Q: The target is the Stress responsive A/B Barrel Domain from Lewinellaceae.

Target sequence: MSNAPTPGMIHTVYFWLKPSLSEEERADFVRGAEQLGTVPEVLHFYGGAPAATESRDVTDHSFDYSIHLFFENEAAQLAYQLHPIHLKFVDEQAAKFAVVKVFDSKA

Starting nanobody, numbered sequentially along the chain: ELQLVESGGGLVQAGGSLTVSCAASGDISHILAMGWSRQAPGKERELVAEIWNSGRKFYADTVKGRFTISRDNAKNTLYLQMNSLKPEDTAMYYCAAETWYLNLLEIHWGQGTQVTVSG

Structure prediction before any mutation:
């Protein structure tokens, strides 16, 4: 870890899941999403449900889960998208998505 | 391009049955789920039933026990069998397909088929 590359980009995804999902299906989504952090190109992974912060006009607590992944560069992010772990996540979980928003930013 | 064409709508007496169909054609390889929504005059469109590629099904409370969704994968055709129809089921019924491709989640809609239940 002391020699890990400096992050060059941040890949952030907000998920709104279908309201019809059972508790078990929601838990399985979280399990699947956490596996994304095991992809070798991922430098840091953070995931979570909405935090209990004050509701303001600019806050949006309506999402169900978010993930935040740090990569060295755009090529590393592409390798992640093609990785079998990511492909498995899409295969197992994508039917659960109602809305997905992706924010890719330079670090 | 993905195309969805509904058929089978019509006029039916209360208590009767009707099957509506939706044929999917074109770029069908990325479909994750298909479903039916309906819109009555003056009302918002509401989800009626949905079936995932896994076979998992969902039904709105208002139609549970009366409607059955199914999909024939060989024909790429979605069905909704509607039994014990009520005047409240009168609506335009729309087929929808959800797709995931290149990180884009999209919903594609058909043109709708009218179902009218007379009392």
């Amino acid at each position: 870890m002391s020699n890990a590359p400096t992050p060059g980009m941040i890949h952030t995804v907000y998920f709104w899941l279908k309201p019809s999902l059972s508790e078990e299906e929601r838990a399985d989504f979280v399990r699947g999403a956490e596996q994304l952090g095991t992809v070798p190109e991922v430098l840091h992974f953070y995931g979570g449900a909405p935090a209990a912060t004050e509701s303001r006009d600019v806050t949006d607590h309506s999402f169900d889960y978010s993930i935040h992944l740090f990569f060295e560069n755009e090529a590393a992010q592409l390798a992640y998208q093609l990785h079998p772990i990511h492909l498995k996540f899409v295969d197992e979980q994508a039917a659960k998505f109602a809305v997905v928003k992706v924010f890719d930013s330079k670090a | 391009e993905l195309q969805l064409v509904e058929s089978g709508g019509g006029l039916v007496q209360a208590g009767g049955s009707l099957t509506v169909s939706c044929a999917a054609s074109g770029d069908i390889s990325h479909i994750l789920a298909m479903g039916w929504s309906r819109q009555a005059p003056g009302k918002e469109r509401e989800l009626v039933a949905e079936i995932w590629n896994s076979g998992r099904k969902f039904y709105a409370d208002t139609v549970k026990g009366r409607f059955t969704i199914s999909r024939d994968n060989a024909k790429n055709t979605l069905y909704l069998q509607m039994n014990s129809l009520k005047p409240e089921d009168t609506a335009m019924y729309y087929c929808a397909a959800e797709t995931w491709y290149l990180n884009l989640l999209e919903i594609h809609w058909g043109q709708g088929t009218q179902v009218t239940v007379s009392g």

A: The structures are modeled, so every binding effect is a prediction rather than a measurement.

Q: How would E98K in the binder's CDR3 change the interaction with the target?

A: It is predicted to weaken it greatly. E98 forms a salt bridge with target K18, whereas the lysine variant has no reliable pose. Putting two positive charges together is the likely cause. The starting design remains the reference, meaning the best design so far.

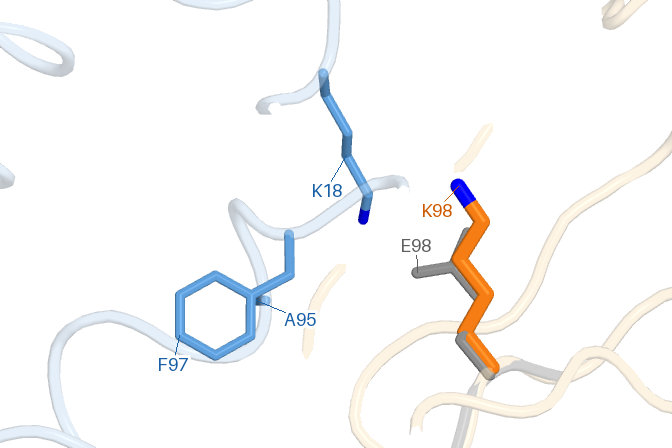
E98K laid onto the earlier pose, with the old side chain gray, the new one orange and target K18, A95 and F97 blue. Each close-up shows one of several predicted models, with close polar atoms joined by dashes; the text counts only contacts that most of the models share.

Q: What does L32I/R56L do to binding?

A: It sharply weakens predicted binding. In CDR1, L32 rests against target A94 and A95. In CDR2, R56 hydrogen-bonds to the target's S20 backbone and pairs with its E25. Leucine can do neither, which may explain why this candidate cannot be placed confidently, though the swaps are not separated.

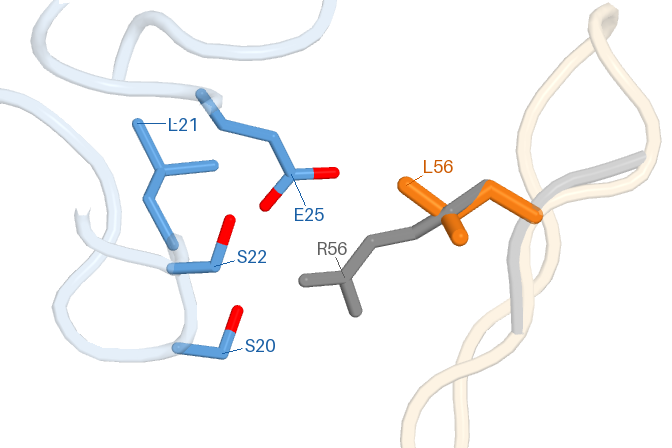
R56L laid onto the earlier pose, near target S20, L21, S22 and E25.

Q: Briefly: R56K/F58K and binding?

A: Impairs it, in the model. These CDR2 swaps replace R56's polar grip and the F58 ring that lies against target S20, and no dependable pose emerges. Lysine keeps arginine's charge but perhaps lacks the reach and hydrogen-bonding geometry. Either swap could be responsible.

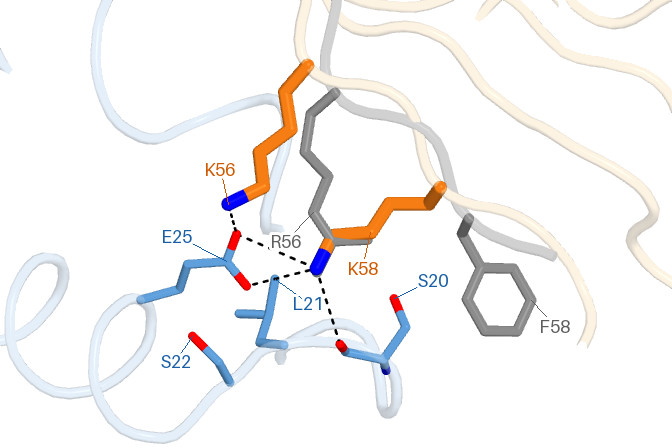
R56K/F58K with target S20, L21, S22 and E25.

Q: Is W100Y/N103D expected to be affinity-enhancing or affinity-reducing?

A: Expected to be strongly enhancing. In CDR3, Y100 keeps tryptophan's packing with target V90, A94 and F97, though not with target V100. D103 preserves the hydrogen bond to target Q81 and adds contact with target V102. The smaller ring may fit more easily, or the carboxylate may accept a better hydrogen bond, but neither swap can be credited alone. Both enter the reference.

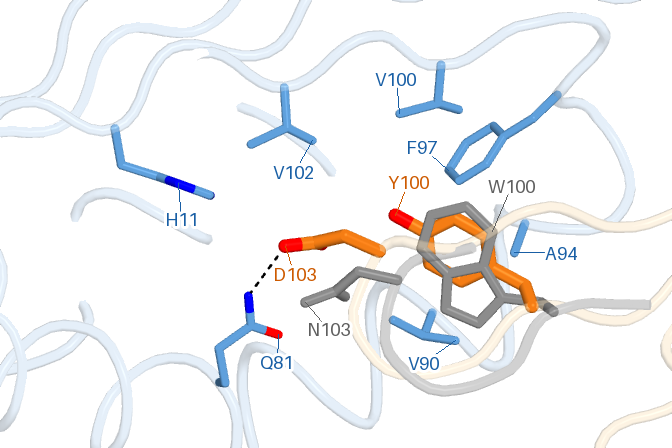
W100Y/N103D with target H11, Q81, V90, A94, F97, V100 and V102.

Q: Where does Y100R/L102K stand relative to the reference?

A: Far behind in predicted binding. Binder Y100 covers the target's V90, A94 and F97, while binder L102 only grazes target Q81. With both made positive, the pose becomes uncertain. Arginine's charge probably suits that hydrophobic patch poorly, although the lysine may contribute.

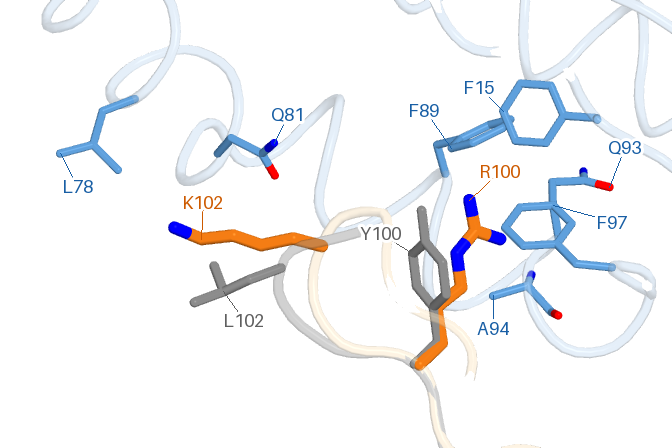
Y100R/L102K laid onto the earlier pose, near target residues including L78, Q81, A94 and F97.

Q: Does W52L enhance binding to the target?

A: No, it greatly reduces predicted binding. W52 in CDR2 spans target L21, A95 and K96, and the leucine variant finds no convincing placement. Leucine is also hydrophobic, so the breadth of the indole ring seems to matter.

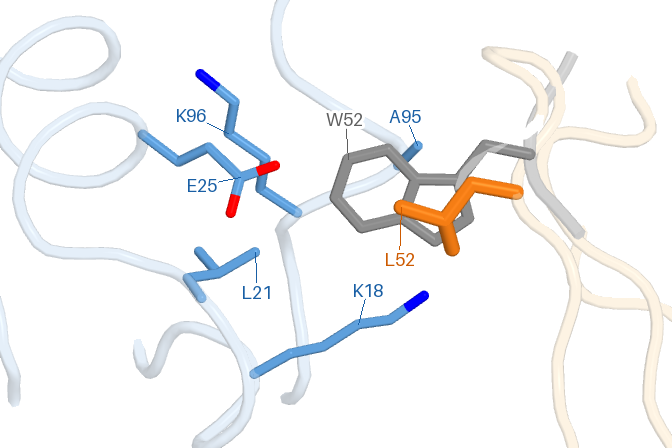
W52L with target K18, L21, E25, A95 and K96.

Q: How would R56G change the interaction?

A: It would weaken it severely, by prediction. Glycine has no side chain to reach the target's S20 backbone or E25, and the model settles on no clear pose. This single swap shows that the position matters, probably through those bonds, though added loop flexibility could also hurt.

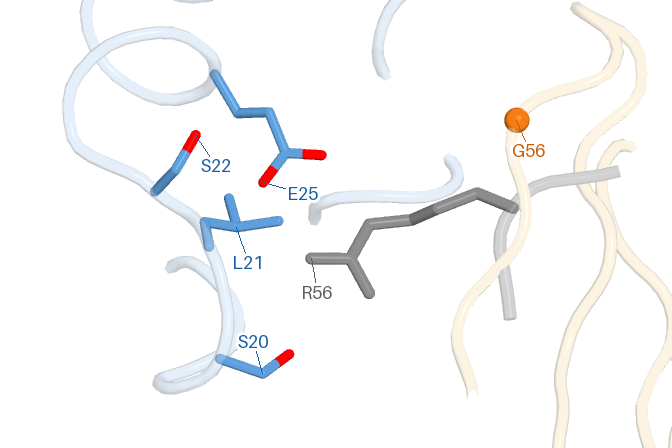
R56G with target S20, L21, S22 and E25.

Q: What does L32V do to binding?

A: It strengthens predicted binding. Valine touches target A94 and A95 just as leucine does, and binder Y100 now also reaches target V100. The shorter CDR1 side chain may let CDR3 settle more snugly. V32 is carried forward in the new reference.

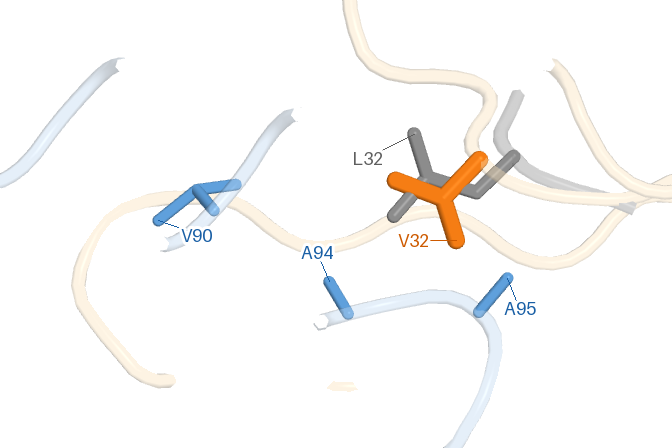
L32V with target V90, A94 and A95.

Q: Briefly: E50D/L105P and binding?

A: Impairs it heavily, in the model. E50 in CDR2 forms a salt bridge with target K18, but the shorter aspartate holds no lasting contact. In CDR3, proline trades L105's packing with target F97 and A98 for target V100. Binder F58 also loses target S20. Both insufficient reach and a constrained backbone are plausible causes.

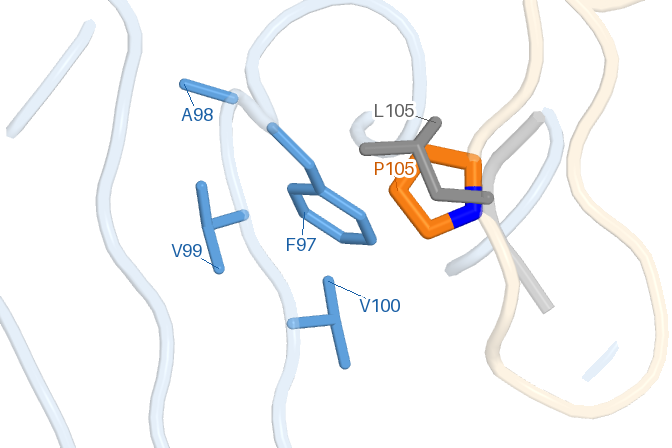
L105P with target F97, A98, V99 and V100.

Q: With V32 in place, is W52L expected to enhance or reduce affinity?

A: Expected to reduce it. Here tryptophan contacts target L21, E25, A95 and K96, while leucine retains only A95. Binder Y100 also slips away from target V100. The penalty is milder in this background, but it again suggests that leucine is too small for the surface.

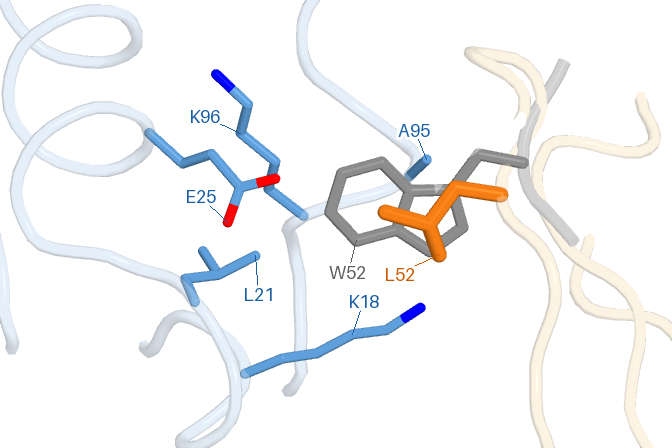
W52L among target K18, L21, E25, A95 and K96.

Q: Where does R56N/E98D stand against the reference?

A: Behind it in predicted binding. Binder N56 lacks arginine's hydrogen bond to target S20 and merely brushes target E25, with no salt bridge. Binder D98 still pairs with target K18. The contacts point toward position 56, although a cost from the shorter acid cannot be excluded.

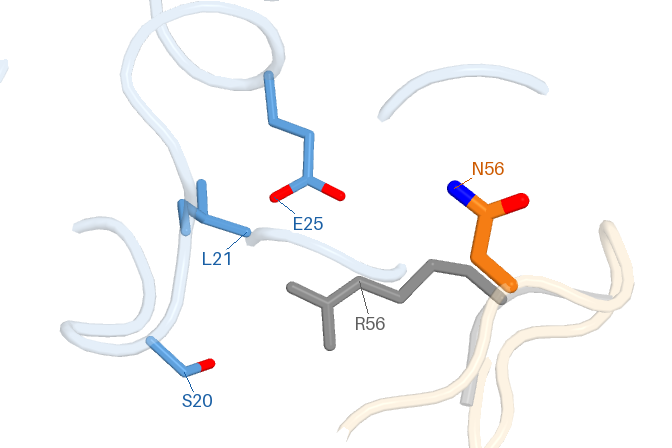
R56N with target S20, L21 and E25.

Q: Does L104E enhance binding?

A: No, predicted binding is essentially unaltered. Neither leucine nor glutamate at this CDR3 position keeps contact with the target, which probably explains why the new charge is tolerated. The reference keeps L104.

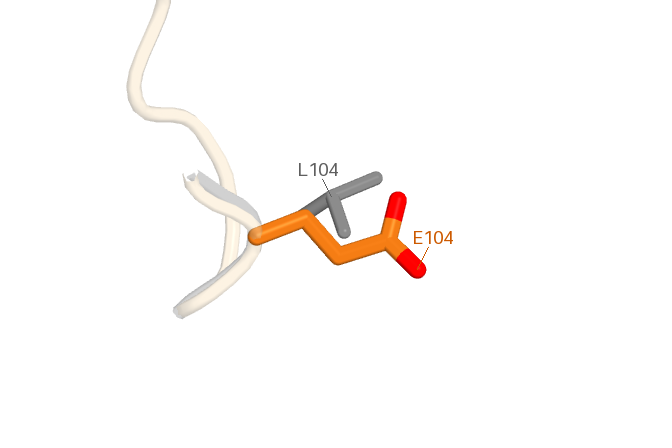
L104E, with no target residue close enough to be drawn.

Q: How would Y100S/D103S change the interaction?

A: It is predicted to weaken it drastically. Binder Y100 lies across target V90, A94, F97 and V100, while binder D103 bonds to target Q81 and touches target V102. The double serine has no trustworthy pose. Serine is probably too short for these roles, and its hydroxyl cannot supply a ring's packing surface.

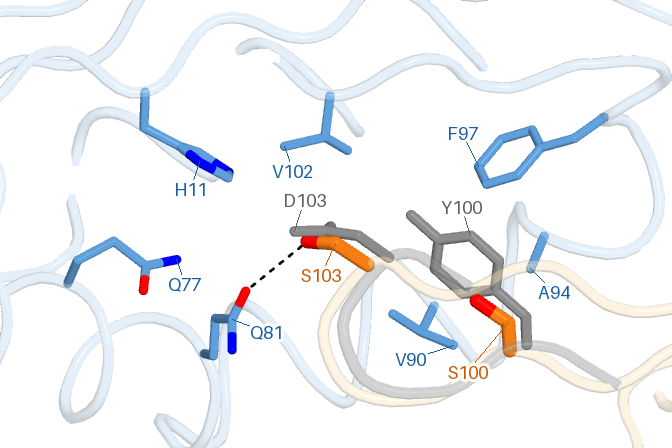
Y100S/D103S with target H11, Q77, Q81, V90, A94, F97 and V102.

Q: What does Y100F/L105Y do to binding?

A: It weakens predicted binding by a wide margin. Binder F100 keeps all of tyrosine's packing partners, and binder Y105 stays on target F97 while exchanging target A98 for V100. These modest shifts do not explain so large a drop. Extra bulk at 105 or the missing hydroxyl at 100 could be involved.

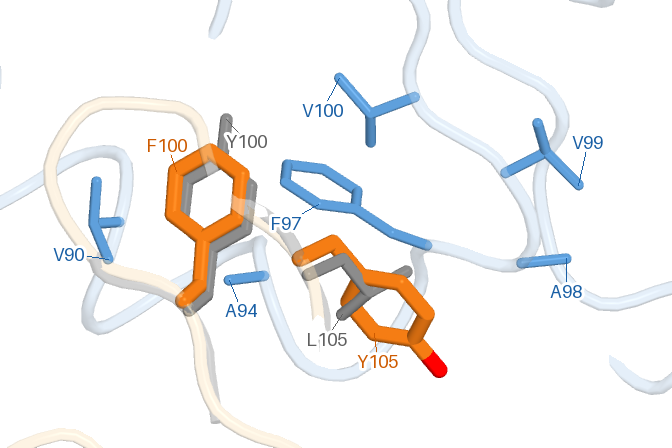
Y100F/L105Y with target V90, A94, F97, A98, V99 and V100.

Q: Briefly: V32F and binding?

A: No notable effect is predicted. Phenylalanine keeps target A94 and A95 and extends to target V90 and D91. Touching more of that helix brings no evident gain, but it shows that a large side chain can be accommodated. V32 stays.

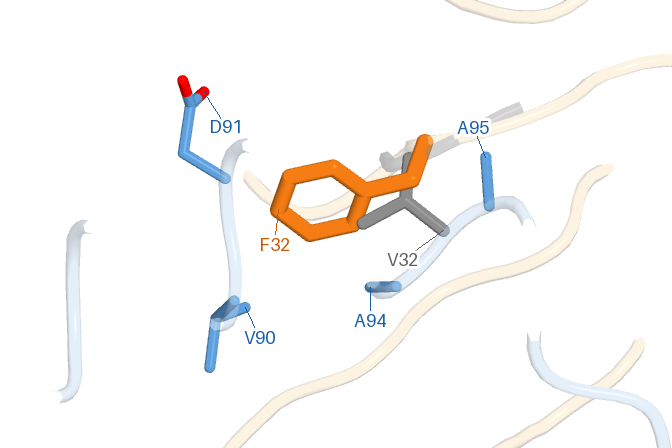
V32F with target V90, D91, A94 and A95.

Q: Is N53K/K57L expected to be affinity-enhancing or affinity-reducing?

A: Expected to be enhancing. Neither original CDR2 residue engages the target consistently. K53 now forms a salt bridge with target D91, while binder L57 still has no stable partner. The new charge pair is the likeliest explanation, though it is not tested alone. Both swaps join the reference.

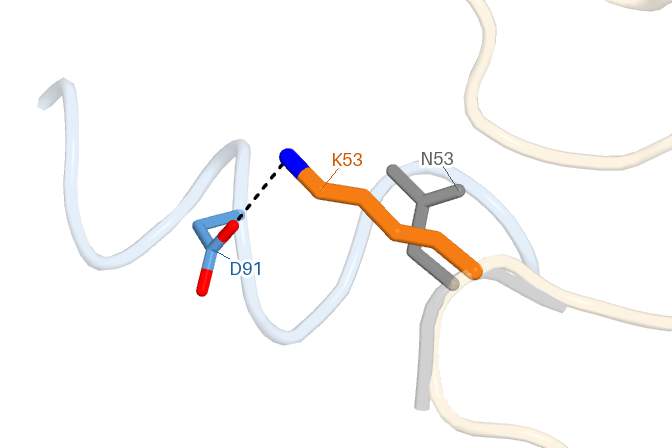
N53K with target D91.

Q: Where does W52L/Y100L stand relative to that reference?

A: Far behind in predicted binding. The candidate gives up the ring against target L21, A95 and K96 and the ring against target V90, A94, F97 and V100, and its placement is unreliable. Leucines presumably cover these surfaces less well, but W52L is harmful alone, so the share due to Y100L is unclear.

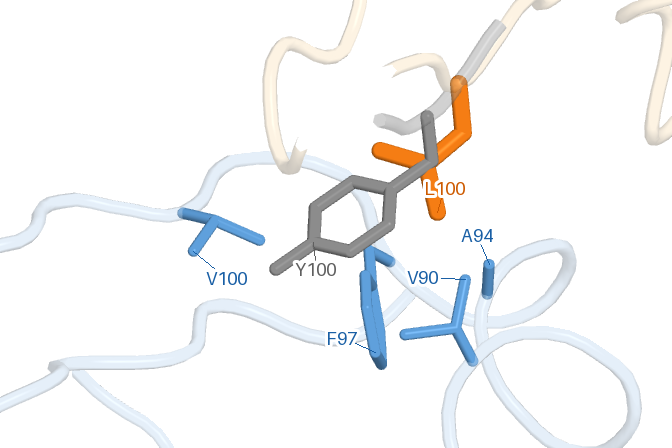
Y100L with target V90, A94, F97 and V100.

Q: Does E50R/Y100F enhance binding?

A: No, it greatly reduces predicted binding, and no credible pose remains. Arginine replaces an acidic partner of target K18, probably turning attraction into repulsion. Y100F removes the hydroxyl from the ring on the target's hydrophobic patch. Both candidates containing it fare badly, but each has another swap, so its own effect is unresolved.

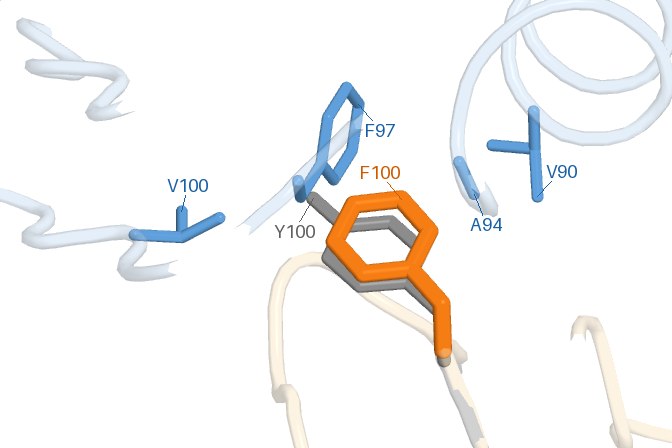
Y100F laid onto the earlier pose, near target V90, A94, F97 and V100.

Q: How would K53R/L102F change the interaction?

A: It likely wouldn't change it, according to the model. Arginine preserves the salt bridge to target D91, suggesting that either positive side chain serves. Where binder L102 only skims target Q81, phenylalanine nestles against target L78, Q81 and L82, yet the added contact yields no clear benefit. Neither swap is kept.

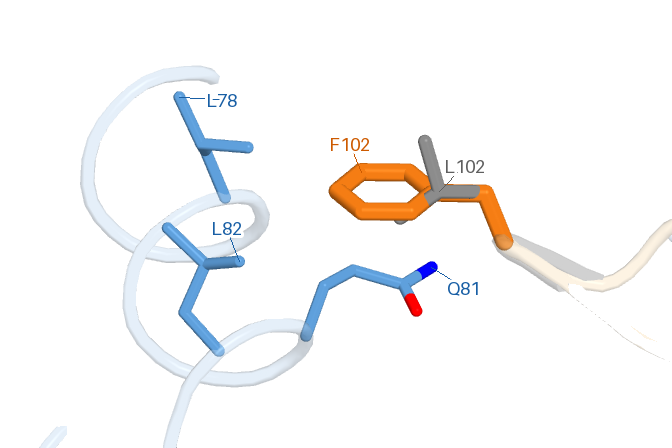
L102F with target L78, Q81 and L82.

Q: Which design is best overall?

A: The one carrying L32V/N53K/K57L/W100Y/N103D. Its predicted binding is far better than the starting design's, and its interface is modeled with confidence.

Final sequence: ELQLVESGGGLVQAGGSLTVSCAASGDISHIVAMGWSRQAPGKERELVAEIWKSGRLFYADTVKGRFTISRDNAKNTLYLQMNSLKPEDTAMYYCAAETYYLDLLEIHWGQGTQVTVSG

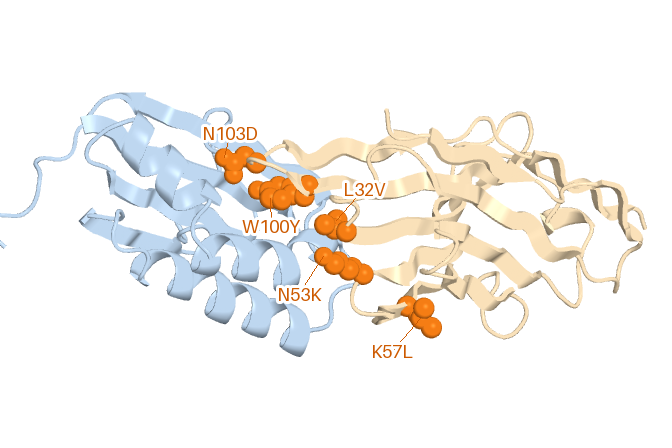
The whole final complex, with the target pale blue, the binder pale orange and side chains that differ from the start as orange spheres.

Q: What does this target want from a binder?

A: The predictions favor matched charges alongside well-fitted hydrophobic packing. On the binder, that means acids at 50 and 98 facing target K18, with glutamate's reach at 50, arginine at 56 for the target's S20 backbone and E25, and lysine or arginine at 53 for target D91.

For packing, they favor binder W52 against target L21, A95 and K96, and binder Y100 over target V90, A94, F97 and V100. Supporting these are binder D103 at target Q81 and V102, binder L105 at target F97, A98 and V100, and binder F58 at target S20. At binder position 32, valine beats leucine, and phenylalanine does about as well as valine.

The predictions argue against positive charges facing target K18, against replacing binder R56 and against shrinking binder W52. Nonaromatic residues at binder position 100 and proline or tyrosine at 105 also look risky, though that evidence comes from paired swaps. Extra contact alone, as at binder positions 32 and 102, need not improve predicted binding.